# Side-chain changes in a minibinder against Culp7

Culp7 is a probable carboxylesterase from Mycobacterium tuberculosis. The site considered here spans several β-strands, their adjoining loops and nearby helices, including one at the end of the chain.

Target sequence: MAPGSHLVLAASEDCSSTHCVSQVGAKSLGVYAVNYPASNDFASSDFPKTVIDGIRDAGSHIQSMAMSCPQTRQVLGGYSQGAAVAGYVTSAVVPPAVPVQAVPAPMAPEVANHVAAVTLFGAPSAQFLGQYGAPPIAIGPLYQPKTLQLCADGDSICGDGNSPVAHGLYAVNGMVGQGANFAASRL

Starting binder, 70 residues: MSASRRTALEFVRELVRRVREVMREDPEIKHVVIILVPSEGDAPTPAELEAAVGQKGEKLGPRFPRFNMP

In silico complex, binder last:
């Protein structure tokens, strides 16, 4: 994708801004998958880097969409590590004990006007994150009223349960439907 | 398929279905993008996202071209 060769397409595609899209006339619905390594090794010294990469890619995409496509309503969603990334990217502060130059600055406040909903499944608790030296997720005040955090009963990652199996049940326990209802209601 | 990929795909499927209903009923809602943060293991493939969005095999209508709107 060379710069300048698709100026008209880029403007059109920026408003669709997705890996896949359905578009006819003036309406579109699409999906963008945040591009980052998504490593699962919480104990690895590389784990903070993967989360930071996710925050950077998500934040860049959200801000670019808000600037280039102000009429597009954005819905942000994530599960487990992805929920942590989504929570961190909507924070109003750089987390304490993290070098400020290692993490992107919080998104400008007006960007929140373009994010209709945030849905988080199995977001790691402060207790879980603390075991690995990670800061707690502090969802920013402009995102708090449009954020739904869902934690499956018994999930040991987001809650006080002791069932690792519960952390895998969101697709079948009704909670993804609950999150989808919430997000659609906020459009 | 991993729990991460299954959760992501099912969330997209459920949300797309509901967003199509909202967009059909509300002319002010013209563009929606789902920003999905994948988790460990298997991010959904582009083909899986296309299937979940419902673009494949569906001809778009001239006035309201959502995917497969029931």
């Amino acid at each position: 994708m060379a710069p300048g060769s698709h100026l008209v397409l880029a403007a059109s595609e920026d408003c669709s801004s997705t890996h896949c899209v359905s578009q006819v006339g003036a309406k579109s619905l699409g999906v963008y998958a945040v591009n980052y390594p998504a490593s699962n090794d919480f104990a690895s010294s590389d784990f903070p880097k993967t989360v930071i990469d996710g925050i950077r890619d998500a934040g860049s995409h959200i801000q670019s969409m808000a600037m280039s496509c102000p009429q597009t309503r954005q819905v942000l969603g994530g599960y487990s590590q992805g929920a942590a990334v989504a929570g961190y990217v909507t924070s109003a502060v750089v987390p304490p004990a993290v070098p400020v130059q290692a993490v992107p600055a919080p998104m400008a406040p007006e960007v929140a006007n373009h994010v209709a909903a945030v849905t988080l499944f199995g977001a790691p608790s402060a207790q879980f994150l603390g075991q690995y030296g990670a800061p707690p997720i502090a969802i920013g005040p402009l995102y708090q009223p449009k954020t739904l955090q869902l934690c499956a009963d018994g999930d040991s990652i987001c809650g006080d349960g002791n069932s690792p199996v519960a952390h895998g049940l969101y697709a079948v326990n009704g909670m993804v439907g609950q999150g989808a209802n919430f997000a659609a209601s906020r459009l | 398929m991993s729990a991460s990929r299954r959760t992501a795909l099912e969330f997209v499927r459920e949300l797309v279905r509901r967003v199509r209903e909202v967009m059909r009923e509300d002319p002010e809602i013209k563009h929606v993008v789902i920003i999905l943060v994948p988790s460990e293991g298997d991010a959904p493939t582009p083909a899986e996202l296309e299937a979940a969005v419902g673009q494949k095999g569906e001809k778009l209508g001239p006035r309201f071209p959502r995917f497969n709107m029931p």

All structures and outcomes below are computed, so each describes a prediction about binding and none is a measurement. Every trial modifies the best design so far, called the reference, and is compared with it. Changes are always in the binder, and target residues are identified as such.

## Trial 1: S4->Y and L36->F

S4, in the binder's first helix, touches target Y79, while L36, in its first strand, makes backbone hydrogen bonds with target Y32 and V34. Making both aromatic is predicted to be neutral. Y4 adds a hydrogen bond to target N40 and F36 reaches target G77 and G78, but losses elsewhere may offset these gains. The start remains the reference.

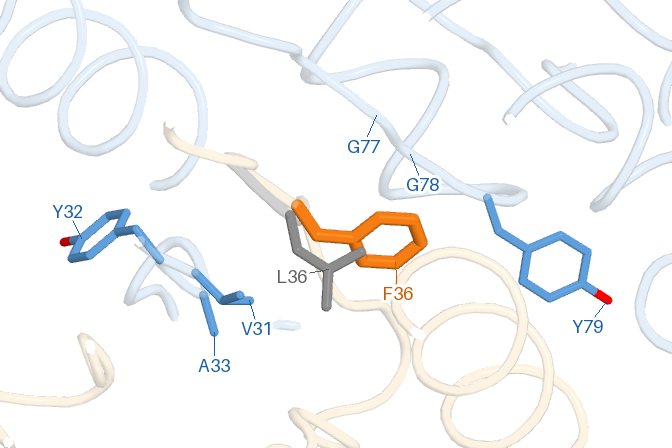
L36->F near target Y32, G77 and G78, with the old side chain gray, the new one orange and target residues blue. In every panel, a dashed line is a polar contact in that particular model; the description keeps to bonds found in a majority of the models.

## Trial 2: M23->K and P38->V

Helix residue M23 contacts target K27, and loop residue P38 rests against target V34 and Y36. The variant comes out level in the prediction and is set aside. The binder shifts, and K23 hydrogen-bonds to the backbone of target S28, perhaps compensating for V38, which only grazes the target.

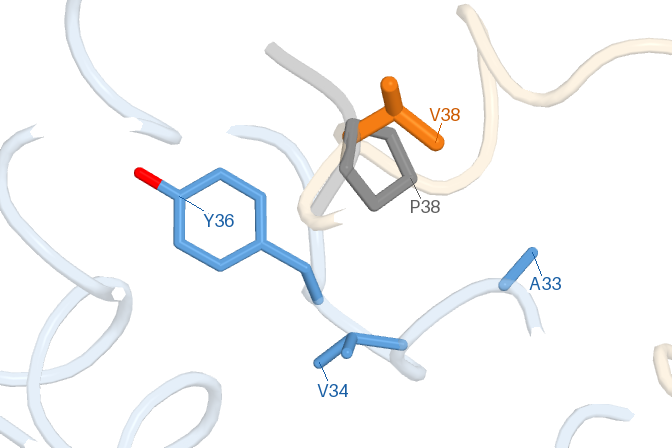
P38->V beside target A33, V34 and Y36.

## Trial 3: H31->D and Q55->R

Strand residue H31 hydrogen-bonds to target S28 and touches target T72; loop residue Q55 has no lasting contact. Predicted binding is essentially unchanged, and the reference stands. D31 keeps both partners and R55 merely brushes target V21 and S22, so the polar replacements probably alter little.

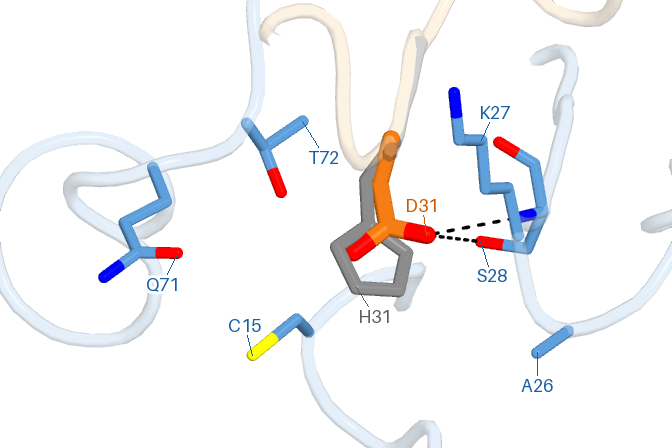
H31->D near target S28 and T72.

## Trial 4: R18->T and V32->Y

Helix residue R18 meets target A180 and N181, and strand residue V32 lies against target L29 and L187. The pair is predicted to be neutral and is dropped. T18 still hydrogen-bonds to target N181, while Y32 keeps valine's partners and adds target R73, suggesting that both positions tolerate a different size.

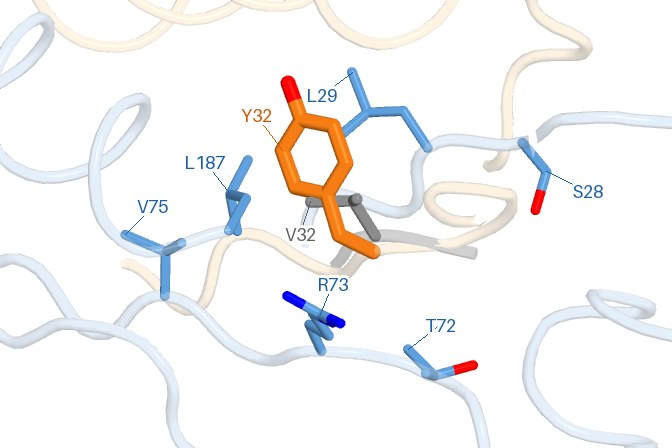
V32->Y among target L29, R73 and L187.

## Trial 5: A3->Y, E28->Y, V33->M and P62->W

Helix residue A3 touches target G168, and strand residue V33 meets target M65, T72 and Q74. In the loops, E28 skims target R73 and P62 has no steady partner. These larger residues come out even with the reference in the prediction and are not kept. M33 reaches target H19 and Y32, and W62 lies along target A26 to L29. The contacts do not explain why the added surface brings no advantage.

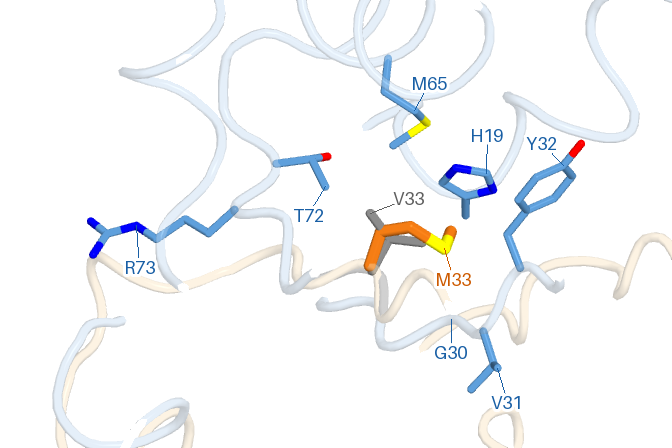
V33->M among target H19, Y32, M65 and T72.

## Trial 6: V16->Y, V22->M, H31->I and I34->H

On the helix, V16 touches target L29 and V22 touches target L187. On the strand, H31 bonds to target S28, and I34 contacts target L29 and V31. Together the changes are predicted to diminish binding, and they are discarded.

I31 now takes the backbone partners that belonged to V32, and H34 takes those of I35, as though the strand has slipped by one residue. Strand side chains point to alternating faces, so rearranging polar and nonpolar residues could favor another alignment, though no single change can be blamed.

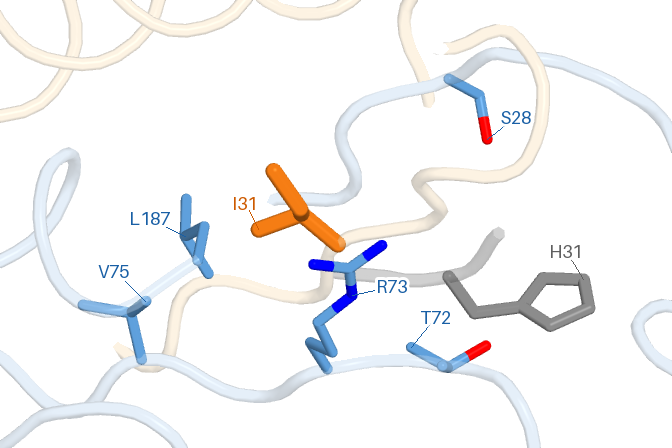
H31->I near target S28, R73 and L187, with the old binder overlaid on the new pose.

## Trial 7: R18->H and L49->I

R18 hydrogen-bonds to target N181, and L49, in the second helix, touches target V31. The prediction shows no clear difference, so the reference stays. H18 loses that bond but lies against target A180 and A184, while I49 preserves leucine's contact. The hydrogen bond appears dispensable here.

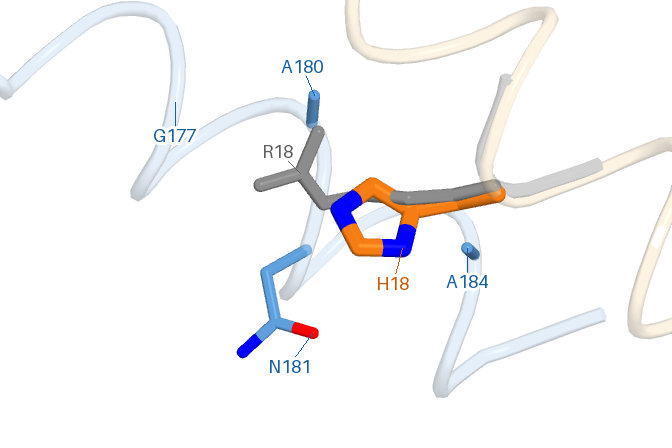
R18->H beside target A180, N181 and A184.

## Trial 8: T7->D, V33->W, E40->Y and R66->L

Helix residue T7 touches target Y79, V33 meets target M65, T72 and Q74, and loop residue E40 contacts target N40. R66, in the third strand, lacks a steady partner. The combination is predicted to be neutral and is not retained. W33 hydrogen-bonds to target H61, Y40 reaches target F42, and L66 meets target H19. Contacts lost along the binder's first helix may cancel these gains.

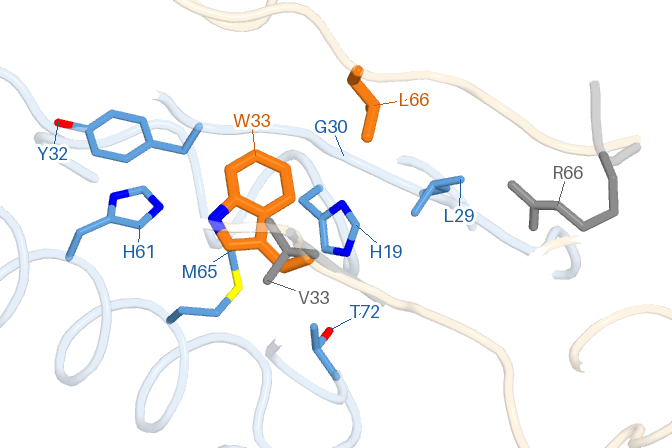
V33->W and R66->L near target H19, Y32, H61 and M65.

## Trial 9: E50->I and F67->Y

Neither E50, in the second helix, nor F67, in the third strand, consistently touches the target. The variant ties in the prediction, leaving the reference in place. I50 finds target L7 and Y67 remains without a partner, consistent with both being peripheral in this arrangement.

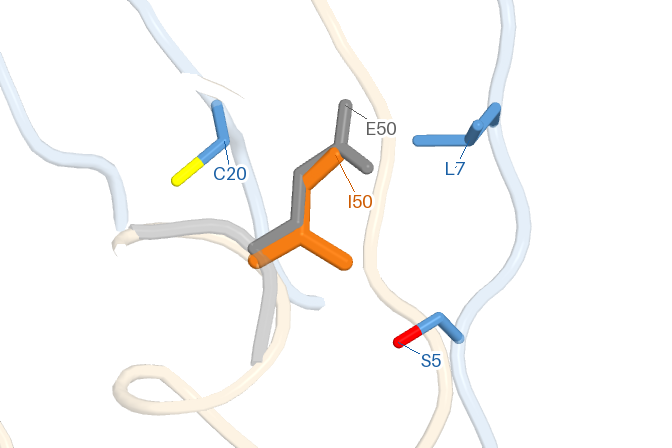
E50->I near target S5, L7 and C20.

## Trial 10: E10->Y and L36->I

Helix residue E10 lies against target A171 and V176, and L36 pairs through its backbone with target Y32 and V34. The changes are predicted to boost binding slightly, and this variant becomes the reference. Y10 keeps only target A171, while I36 retains the pairing and adds target A33. A β-branched side chain generally suits a strand, but its effect cannot be separated from tyrosine's.

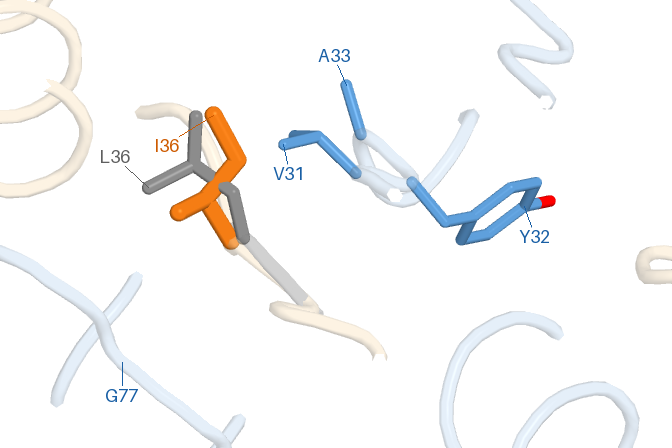
L36->I beside target Y32, A33 and G77.

## Trial 11: K30->S and H31->Q

Loop residue K30 shares a backbone hydrogen bond with target S28, and H31 contacts target S28, T72 and R73. The predicted effect is neutral, and neither change is carried forward. Q31 hydrogen-bonds to target E13 and T72. Both positions keep their backbone bonds, which may matter more than the choice of polar side chain.

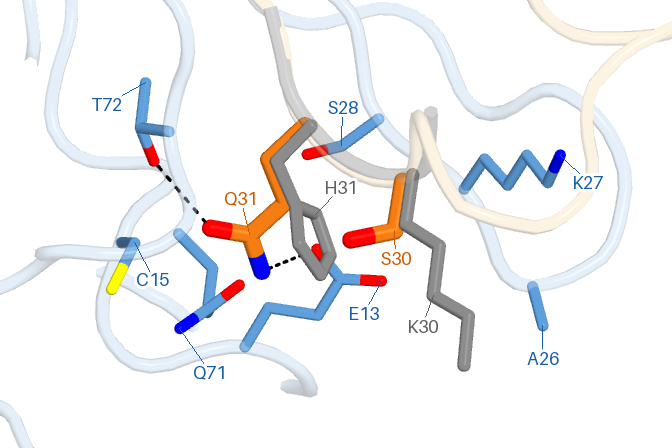
K30->S and H31->Q near target E13, S28 and T72.

## Trial 12: L15->N and D26->Q

Helix residue L15 nestles among target V75, A180, A183 and A184, whereas loop residue D26 only grazes target K27. This pair is predicted to be deleterious and is rejected. The binder shifts, N15 retains only target A180, and Q26 stays marginal. The likely cause is a polar amide facing a nonpolar patch, although that change is not tested alone.

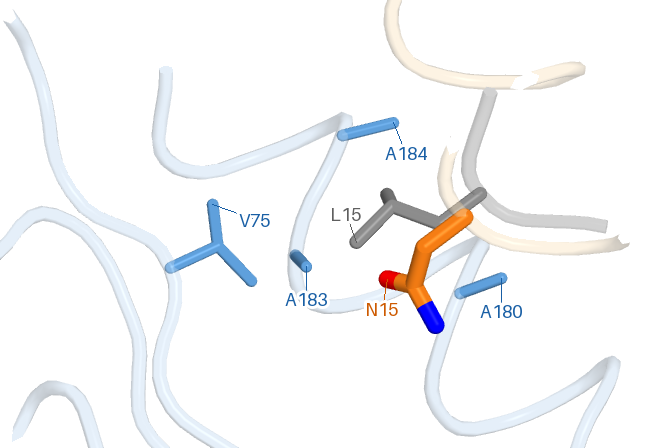
L15->N among target V75, A180, A183 and A184.

## Trial 13: Y10->E, S39->G, E40->P and L49->I

Y10 touches target A171, and L49 touches target V31. In the loop after the first strand, S39 contacts target Y79 and Q81, and E40 makes a backbone bond with target A38. The variant comes out ahead in the prediction and becomes the reference.

The binder repositions, with G39 and V37 bonding to the backbone of target Y79 and P40 resting against target N40 and Q81. E10 regains target V176, and I49 keeps target V31. Glycine permits unusual backbone angles and proline restricts motion, so together they may shape a better-fitting turn. None of the changes is isolated, however.

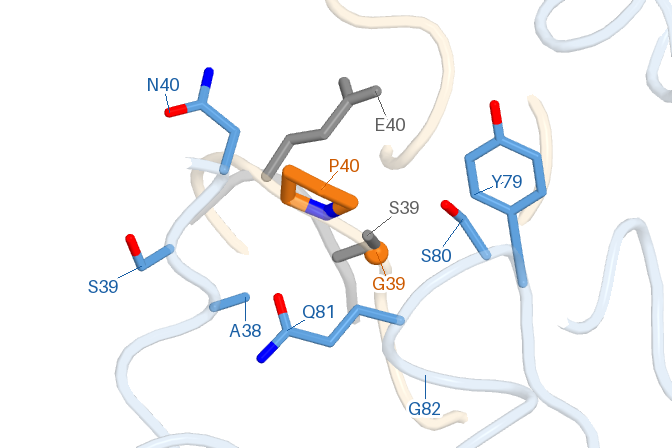
S39->G and E40->P near target N40, Y79 and Q81.

## Trial 14: I36->L and P65->Y

I36 pairs with target Y32 and V34 and touches target A33; P65, in the third strand, has a backbone bond to target V31. The changes are predicted to be slightly beneficial, and both are kept. The backbone partners persist, though L36 loses target A33. Replacing proline, which lacks an amide hydrogen, may make the third strand more regular, but the contacts do not settle the cause.

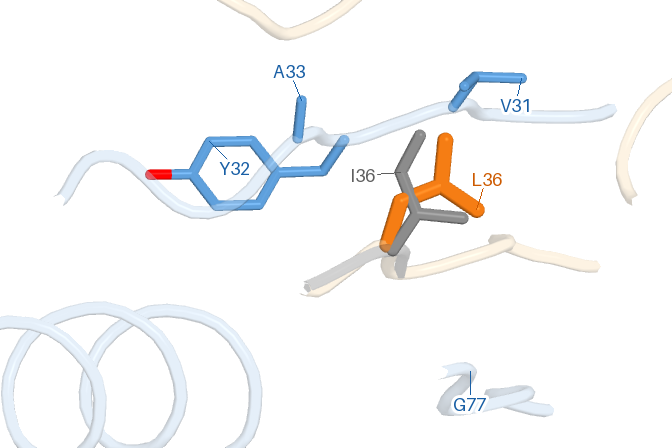
I36->L beside target Y32, A33 and G77.

## The resulting design and what the target favors

The best design is that of trial 14, which comes out far ahead of the start in the prediction. It carries S39->G, E40->P, L49->I and P65->Y, with positions 10 and 36 back at their starting residues.

Final binder: MSASRRTALEFVRELVRRVREVMREDPEIKHVVIILVPGPGDAPTPAEIEAAVGQKGEKLGPRFYRFNMP

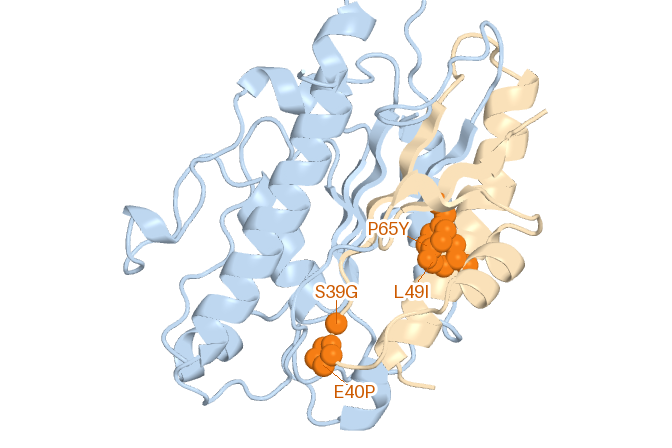
The final complex, with the target pale blue, the binder pale orange and side chains that differ from the start as orange spheres.

The predictions favor a binder strand, residues 31 to 37, that pairs with target S28 to V34 on one side and target R73 to Y79 on the other. It has a polar residue at 31, followed by nonpolar ones, with no clear preference between leucine and isoleucine at 36. Binder residues 63 to 69 add backbone pairing along target K27 to A33.

On the first helix, hydrophobic F11 and L15 cover the patch around target V75 and A180, while position 18 accepts varied polar residues. The best predicted combination also has glycine and proline at 39 and 40, and tyrosine in place of proline at 65.

The predictions argue against combinations that put a polar residue at 15 or disturb the strand's polarity at 31 and 34. They also give little reward for bulk added to an interface that is already in close contact.